Designing a minibinder against a DUF4145 domain-containing protein

The target is a DUF4145 domain-containing protein from Sphingomonadales, or possibly one domain of it: MEDPALFNGIVYGLSRCPQCGVAKPLISAVVKPAKHFADSFYTYWQFTAECSKCRRHTLFYGHTDGSDPEAENVKISETYPELPTVAEDLPERAKRFLQQAFESKHAPDGVVMLAASAIDAMLKDKGYKEGALYSRIEKAAVDGTLTEQMRDWAHEIRLNANEPRHADDDFDGYSSAEATQVIEFANALGEYLFVLPARVLKWKSKTTADEL

The starting design is a helical minibinder of 93 residues: NDDDLDDLLDNISFFDLMEVLAEYYKENGGDPDDDDYREMAKAYLKRFDLGFDPDDDEIVEKIEKRFKALEKHLLDFFGDPESLQNYFADLLQ

Backbone model:
Amino acid sequence: MEDPALFNGIVYGLSRCPQCGVAKPLISAVVKPAKHFADSFYTYWQFTAECSKCRRHTLFYGHTDGSDPEAENVKISETYPELPTVAEDLPERAKRFLQQAFESKHAPDGVVMLAASAIDAMLKDKGYKEGALYSRIEKAAVDGTLTEQMRDWAHEIRLNANEPRHADDDFDGYSSAEATQVIEFANALGEYLFVLPARVLKWKSKTTADEL
Amino acid sequence: NDDDLDDLLDNISFFDLMEVLAEYYKENGGDPDDDDYREMAKAYLKRFDLGFDPDDDEIVEKIEKRFKALEKHLLDFFGDPESLQNYFADLLQ
């Protein structure tokens, strides 16, 4: 998340609406921010703001320093619902595809395509570079890199990336809910393959150092 | 036969077609003509060893249609050829 802020009633620096996912949304505060509390350094504010596209409200928390008693320039620190983030431990290509998928929820068919691309990039990073994606998934499962359930998930996403075979324009497309589910599966796979192992390695390195 | 062709069409992975199309774009910059789609269809059949004759015109024509549909879908989604080329470059790394 870039440095989002409320300035004169408009939210800036938010890449997409937390509710509908539209890119570069116009989000306007519904009322003036309400003071939540203050400490020695900051006054903390809360407010809701409406997306011009979906008309839903997002809850924001933020702060000002002592020079802004009217909360005209609130630096935003929390957003509800939260914007999902792409884990830093993912391979760079998988990270880019998955970020594009999160930013494209308004176009569900493209999201499925990007999620499949992220999974493929994850498998290539693990050394599965030969053959079709089907074969890469199968090899990874045989090797124990994927569990049987993760194999099934990966195939579901691979097959869900299929458009109508004959392209007759009668394809109904994916719903936003189906696209969200596909993103969540791809993200879970990245957690399993990259994020969890990285956390285990950090834990082992700390434990070994403590024993010495 | 017709059952084998139906099995092929049912199991064509959109993603595998993307890899072949991406390789074309990497080497040629886009704008395939009918001969290019035909060659992509033959390359697809050879690359994935699907048990079909890459010189069988009926099968090749059906795969050509899939490439055309895929390309149209991708251009519609990305909105411009440069964005599609960037996506393909990332895909092939």

All structures and outcomes here are computed predictions, and none has been tested experimentally.

The binder sits on the target mainly through helices 2, 4 and 5. Helix 2 lays F14 against target A161, N162 and E163, and F15 near target D120. Helix 4 brings L74 and F77 to the surface around target M113, while helix 5 sets Y87, D90 and L91 against target F97. Each variant is made from the best design so far, the incumbent, and compared with it.

1. The first variant changes S to G at position 13, R to E at 66 and D to Y at 90. S13 grazes target R158 and N162, R66 hydrogen-bonds to the backbone of target R165, and D90 forms a salt bridge with target R96. This binder is predicted to bind more weakly than the incumbent. E66 pairs with target R165 and Y90 packs on target R93, R96 and F97, but the bridge to R96 disappears, as does binder E19's bridge to target R136. The losses may outweigh the gains.

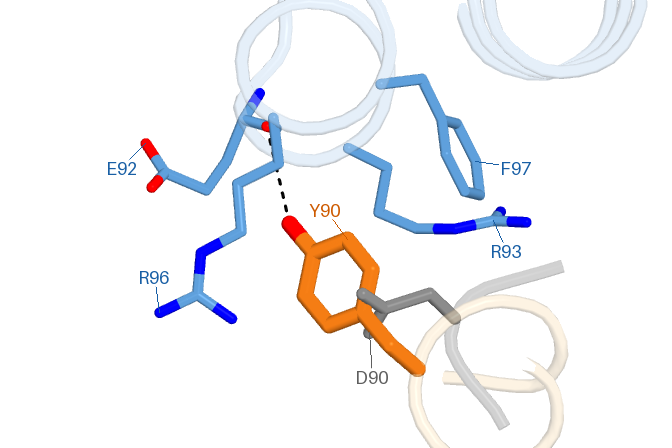
D to Y at position 90 beside target E92, R93, R96 and F97, with the old side chain gray, the new one orange and target residues blue. Only one of the repeated predictions is pictured each time, with dashes for its possible hydrogen bonds; some don't hold up in repeat predictions, and the text doesn't count them.

2. Next come M to L at position 18 and F to T at 77. M18 rests on target M113, and F77 lies among target S104, A107, G110, M113 and L114. Of the two designs, the better predicted binder is the incumbent. The variant has no reliable placement, perhaps because threonine cannot cover the surface that the ring does.

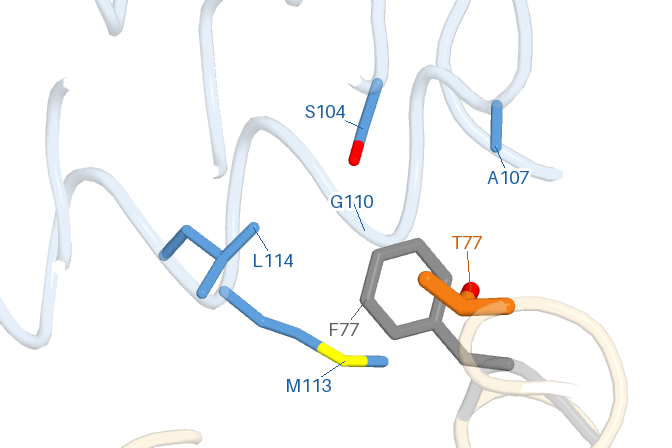
F to T at position 77, with target S104, A107, G110, M113 and L114.

3. F to L at position 77 accompanies D to E at 90, altering the ring beside target G110 and the partner of target R96. Think of this pair as a large downgrade to predicted binding. The binding geometry becomes uncertain. Both substitutions are conservative, so shape or reach may matter beyond hydrophobicity and charge.

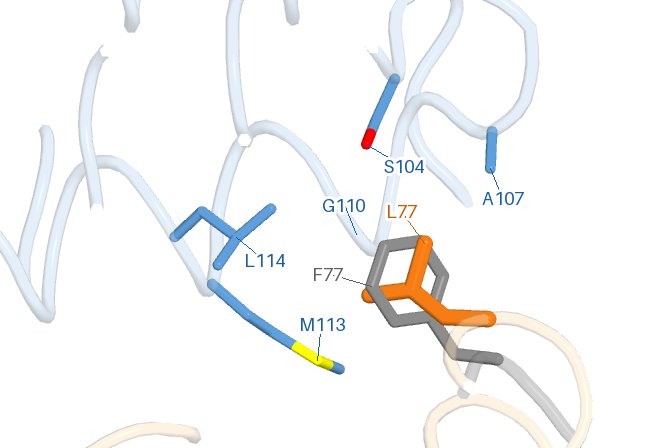
F to L at position 77, with target S104, A107, G110, M113 and L114.

4. D to Q at position 90 alone replaces the acid that pairs with target R96. Looking at this substitution, the predicted verdict is unfavorable. Q90 still packs on target F97 but cannot form the salt bridge, which suggests that the charge contributes.

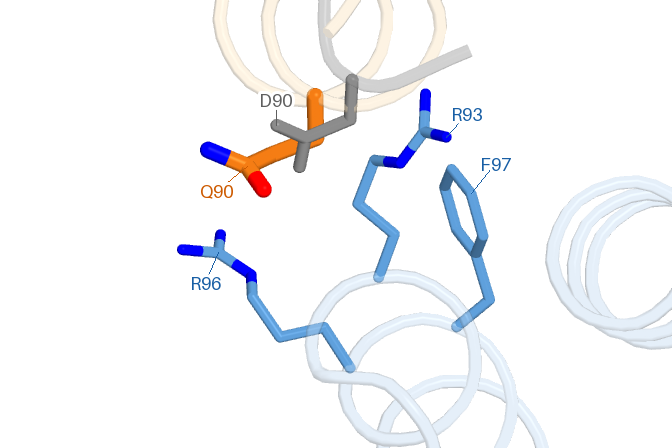
D to Q at position 90, with target R93, R96 and F97.

5. D to N at position 10 joins S to W at 13. D10 only brushes target R165, and S13 is similarly marginal at target R158 and N162. The prediction: a better binder, and the new incumbent. The pose shifts, with W13 packing on target L133 and N10 grazing target R158 and N162. Binder F14 now meets target Y174, F48 reaches target G131, and H73 hydrogen-bonds to target D109. The large indole plausibly supplies a hydrophobic anchor, though neither substitution is tested alone.

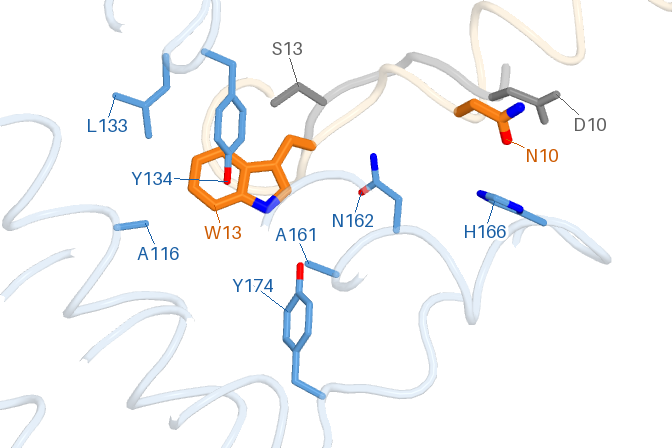
S to W at position 13 and D to N at 10, with target L133, Y134, N162 and H166.

6. This variant makes N to E at position 11, F to M at 48 and Q to N at 93. N11 hydrogen-bonds to target R158, F48 covers target G131 and A132, and binder Q93 leans on target R93. If these are applied, binding is expected to go down. E11 makes a backbone hydrogen bond to R158 but no salt bridge, M48 loses G131, and N93 hardly reaches R93. Small losses may be adding up.

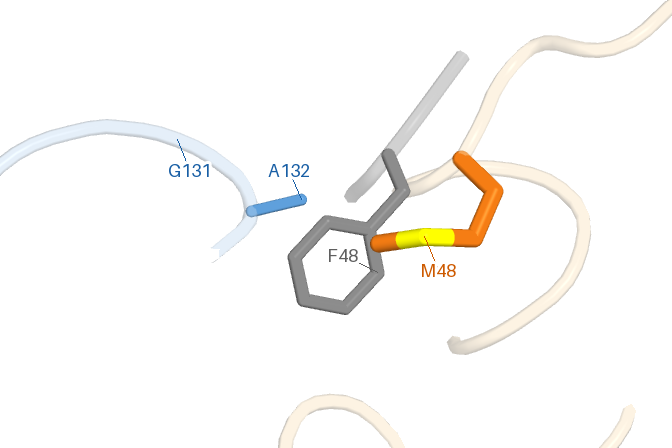
F to M at position 48, with target G131 and A132.

7. L to R at position 9, which has no lasting target contact, comes with F to L at 77, which packs around target G110 and L114. The variant is predicted to bind far more weakly than the incumbent and finds no dependable pose. Leucine at 77 is shared with variant 3, making the missing ring the likelier cause.

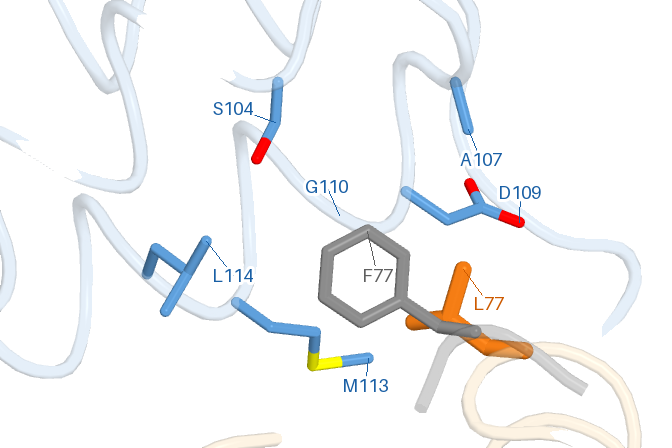
F to L at position 77, with target S104, A107, G110 and L114.

8. Here the substitutions are F to N at position 14, F to H at 15 and Y to M at 87. F14 touches target V112, M113 and Y174, and F15 touches target A116, S117, D120 and L133. Y87 packs on target F97 and L114 and hydrogen-bonds to target S117. Between incumbent and variant, the prediction prefers the incumbent. H15 keeps the same neighbors and N14 hydrogen-bonds to target L159 and Y174, but M87 retains only F97. The new polar contacts may not repay the lost aromatic packing.

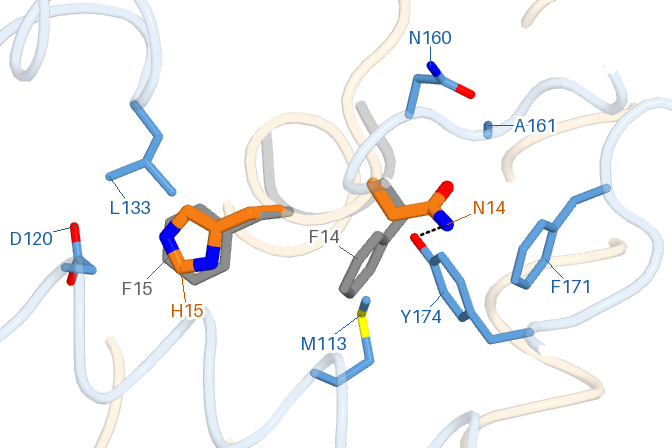
F to H at position 15 and F to N at 14, with target M113, D120, L133, A161 and Y174.

9. L to E at position 74, F to H at 77 and Q to N at 93 alter residues touching target M113, the patch around target G110, and target R93, respectively. This set amounts to a large predicted downgrade. No trustworthy pose emerges. A charge and a polar ring probably suit the largely nonpolar surface around target M113 and L114 poorly.

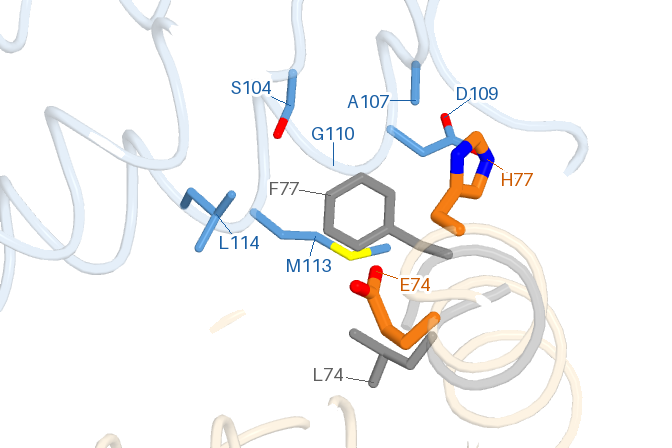
F to H at position 77 and L to E at 74, overlaid on the earlier pose, with target A107, G110, M113 and L114.

10. The next variant has W to A at position 13, F to N at 15 and L to I at 74. W13 and F15 both touch target L133, and L74 touches target M113. The computed verdict on binding is unfavorable. A13 still reaches L133 and I74 keeps M113, while N15 leaves L133 and hydrogen-bonds to target S117 and the A116 backbone. Binder H73 loses its bond to target D109. Removing so much aromatic surface may be the cost.

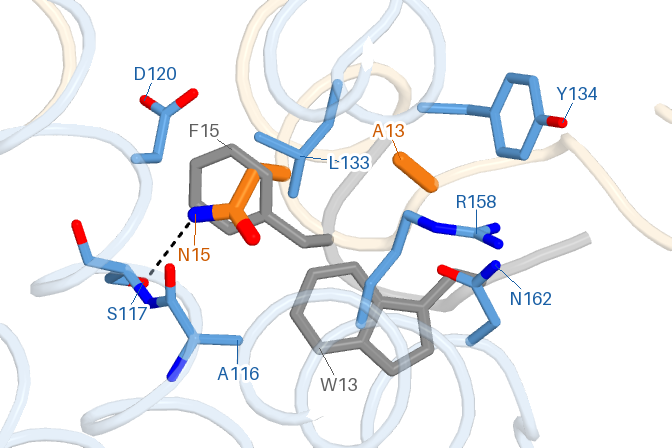
F to N at position 15 and W to A at 13, with target A116, S117, D120, L133 and R158.

11. N to S at position 10 is paired with I to N at 12. N10 lightly touches target R158 and N162, and I12 makes a backbone hydrogen bond to N162. The predicted result: a much worse binder. The pose moves, both new residues merely skim the target, and binder W13 comes off target L133. Isoleucine may help seat the start of helix 2.

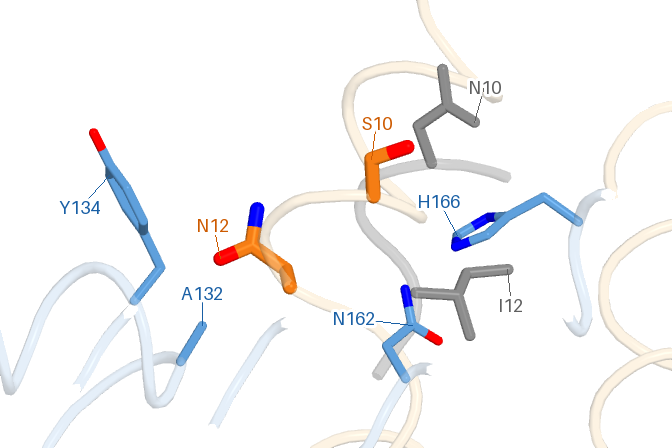
N to S at position 10 and I to N at 12, with target A132, Y134, N162 and H166.

12. Now N becomes G at position 11, F becomes Q at 15 and L becomes A at 74. N11 hydrogen-bonds to target R158, F15 lies beside target D120, and L74 rests on target M113. With these applied, predicted binding goes up sharply, and the variant becomes the incumbent. G11 brushes target I157 and L159, Q15 packs on target A116, D120 and L133, and A74 keeps M113. Binder D7 gains a salt bridge to target R158, N10 bonds backbone to backbone with target L159, and I12 packs on L133. Glycine's flexibility and the smaller side chains may permit a closer fit, but their shares cannot be separated.

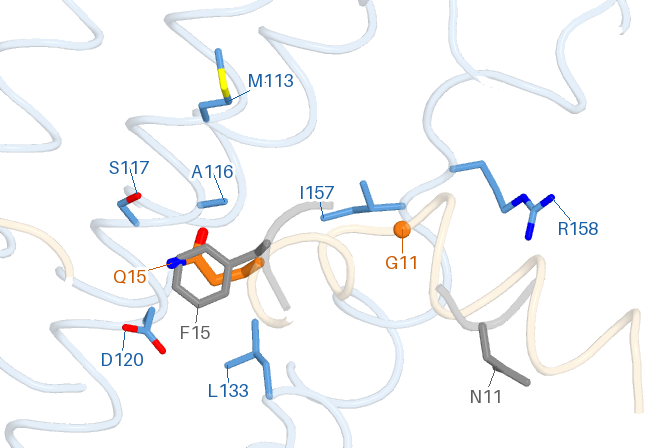
F to Q at position 15 and N to G at 11, with target A116, D120, L133, I157 and R158.

13. M to N at position 18 replaces a residue that now only grazes target M113. This binder is predicted to bind about as strongly as the incumbent, which stays. N18 just reaches target S117, so the position seems peripheral in this pose.

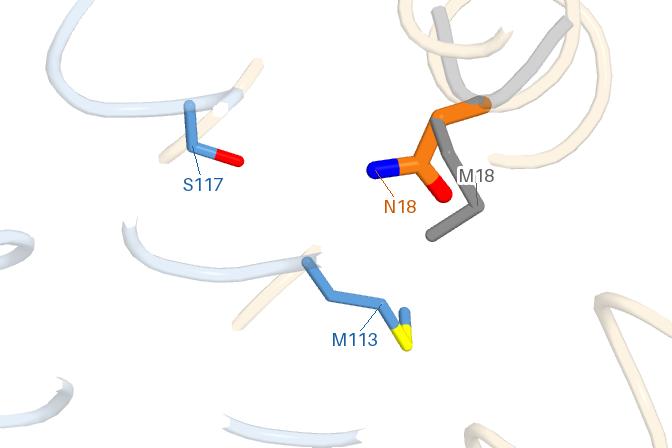
M to N at position 18, with target M113 and S117.

14. W to S at position 13 and A to L at 74 restore the starting residues. In the incumbent, W13 nestles among target L133, Y134, I137, A154 and H155, and A74 meets target M113. Of the two designs, the incumbent is by far the better predicted binder. The variant cannot be placed with confidence. Serine would leave the tryptophan's pocket empty, and leucine may crowd this pose.

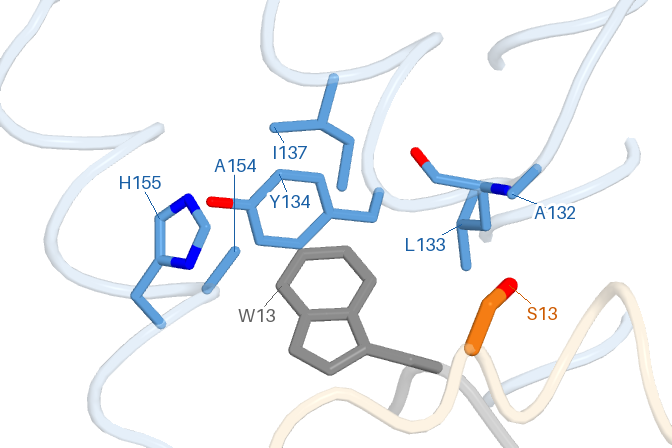
W to S at position 13, overlaid on the earlier pose, with target L133, Y134, I137, A154 and H155.

15. F to Y at position 48 adds a hydroxyl to the ring lying on target G131 and A132. Think of it as an upgrade to predicted binding, and it is carried forward. Y48 touches the same residues with no new hydrogen bond to the target, so the contacts leave the gain unexplained.

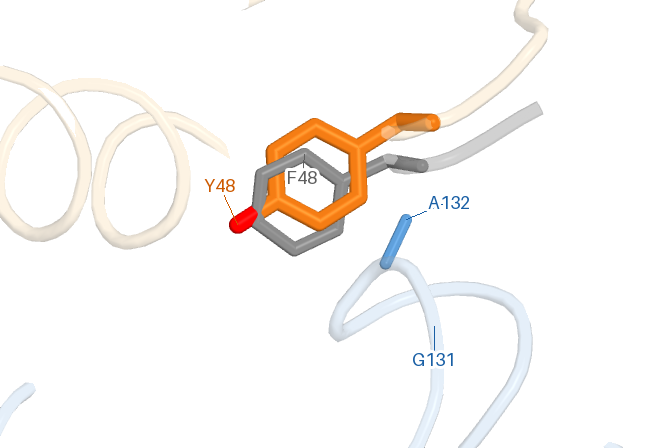
F to Y at position 48, with target G131 and A132.

16. This variant combines N to R at position 10, E to D at 19 and D to Q at 90. N10 lies along target L159 and N160, E19 pairs with target K124, and D90 pairs with target R96. The predicted verdict is strongly unfavorable. D19 keeps its bridge, but Q90 gives up the R96 bridge while hydrogen-bonding to target Q100. R10 moves its backbone bond to target N162, and binder I12 leaves target L133, I157 and V182. That unseating probably compounds the lost charge pair.

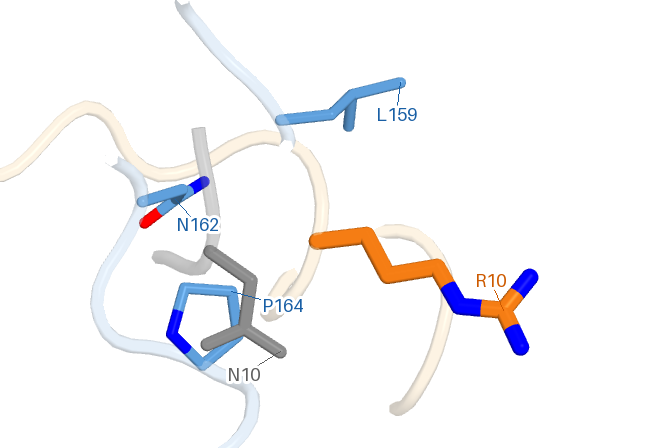
N to R at position 10, with the old binder overlaid on the new pose, beside target L159, N162 and P164.

The best design is variant 15, with a confidently modelled interface and far better predicted binding than the start. It carries N10, G11, W13, Q15, Y48 and A74: NDDDLDDLLNGIWFQDLMEVLAEYYKENGGDPDDDDYREMAKAYLKRYDLGFDPDDDEIVEKIEKRFKALEKHALDFFGDPESLQNYFADLLQ

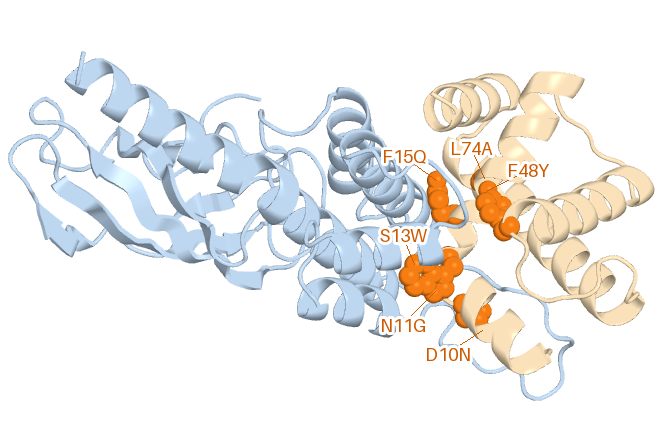
The final complex, with the target pale blue, the binder pale orange and side chains that differ from the start as orange spheres.

For this target, the predictions favor aromatic anchors at separate sites: binder W13 in the pocket around target L133, Y134 and I137, and binder F77 against target A107, G110 and L114. Binder I12, F14 and Y87 add hydrophobic packing, and tyrosine is preferred to phenylalanine at 48, over target G131 and A132. Binder G11, Q15 and A74 are favored as a set, with N10 lying along the backbone of target L159. Aspartate at 90 suits target R96, while binder D7 and E19 pair with target R158 and K124. Position 18 appears tolerant.

The predictions argue against removing the acid at 90, shrinking W13, making position 12 polar or replacing F77, even with leucine. Only the first of these is tested alone, so the others remain inferences from combined substitutions.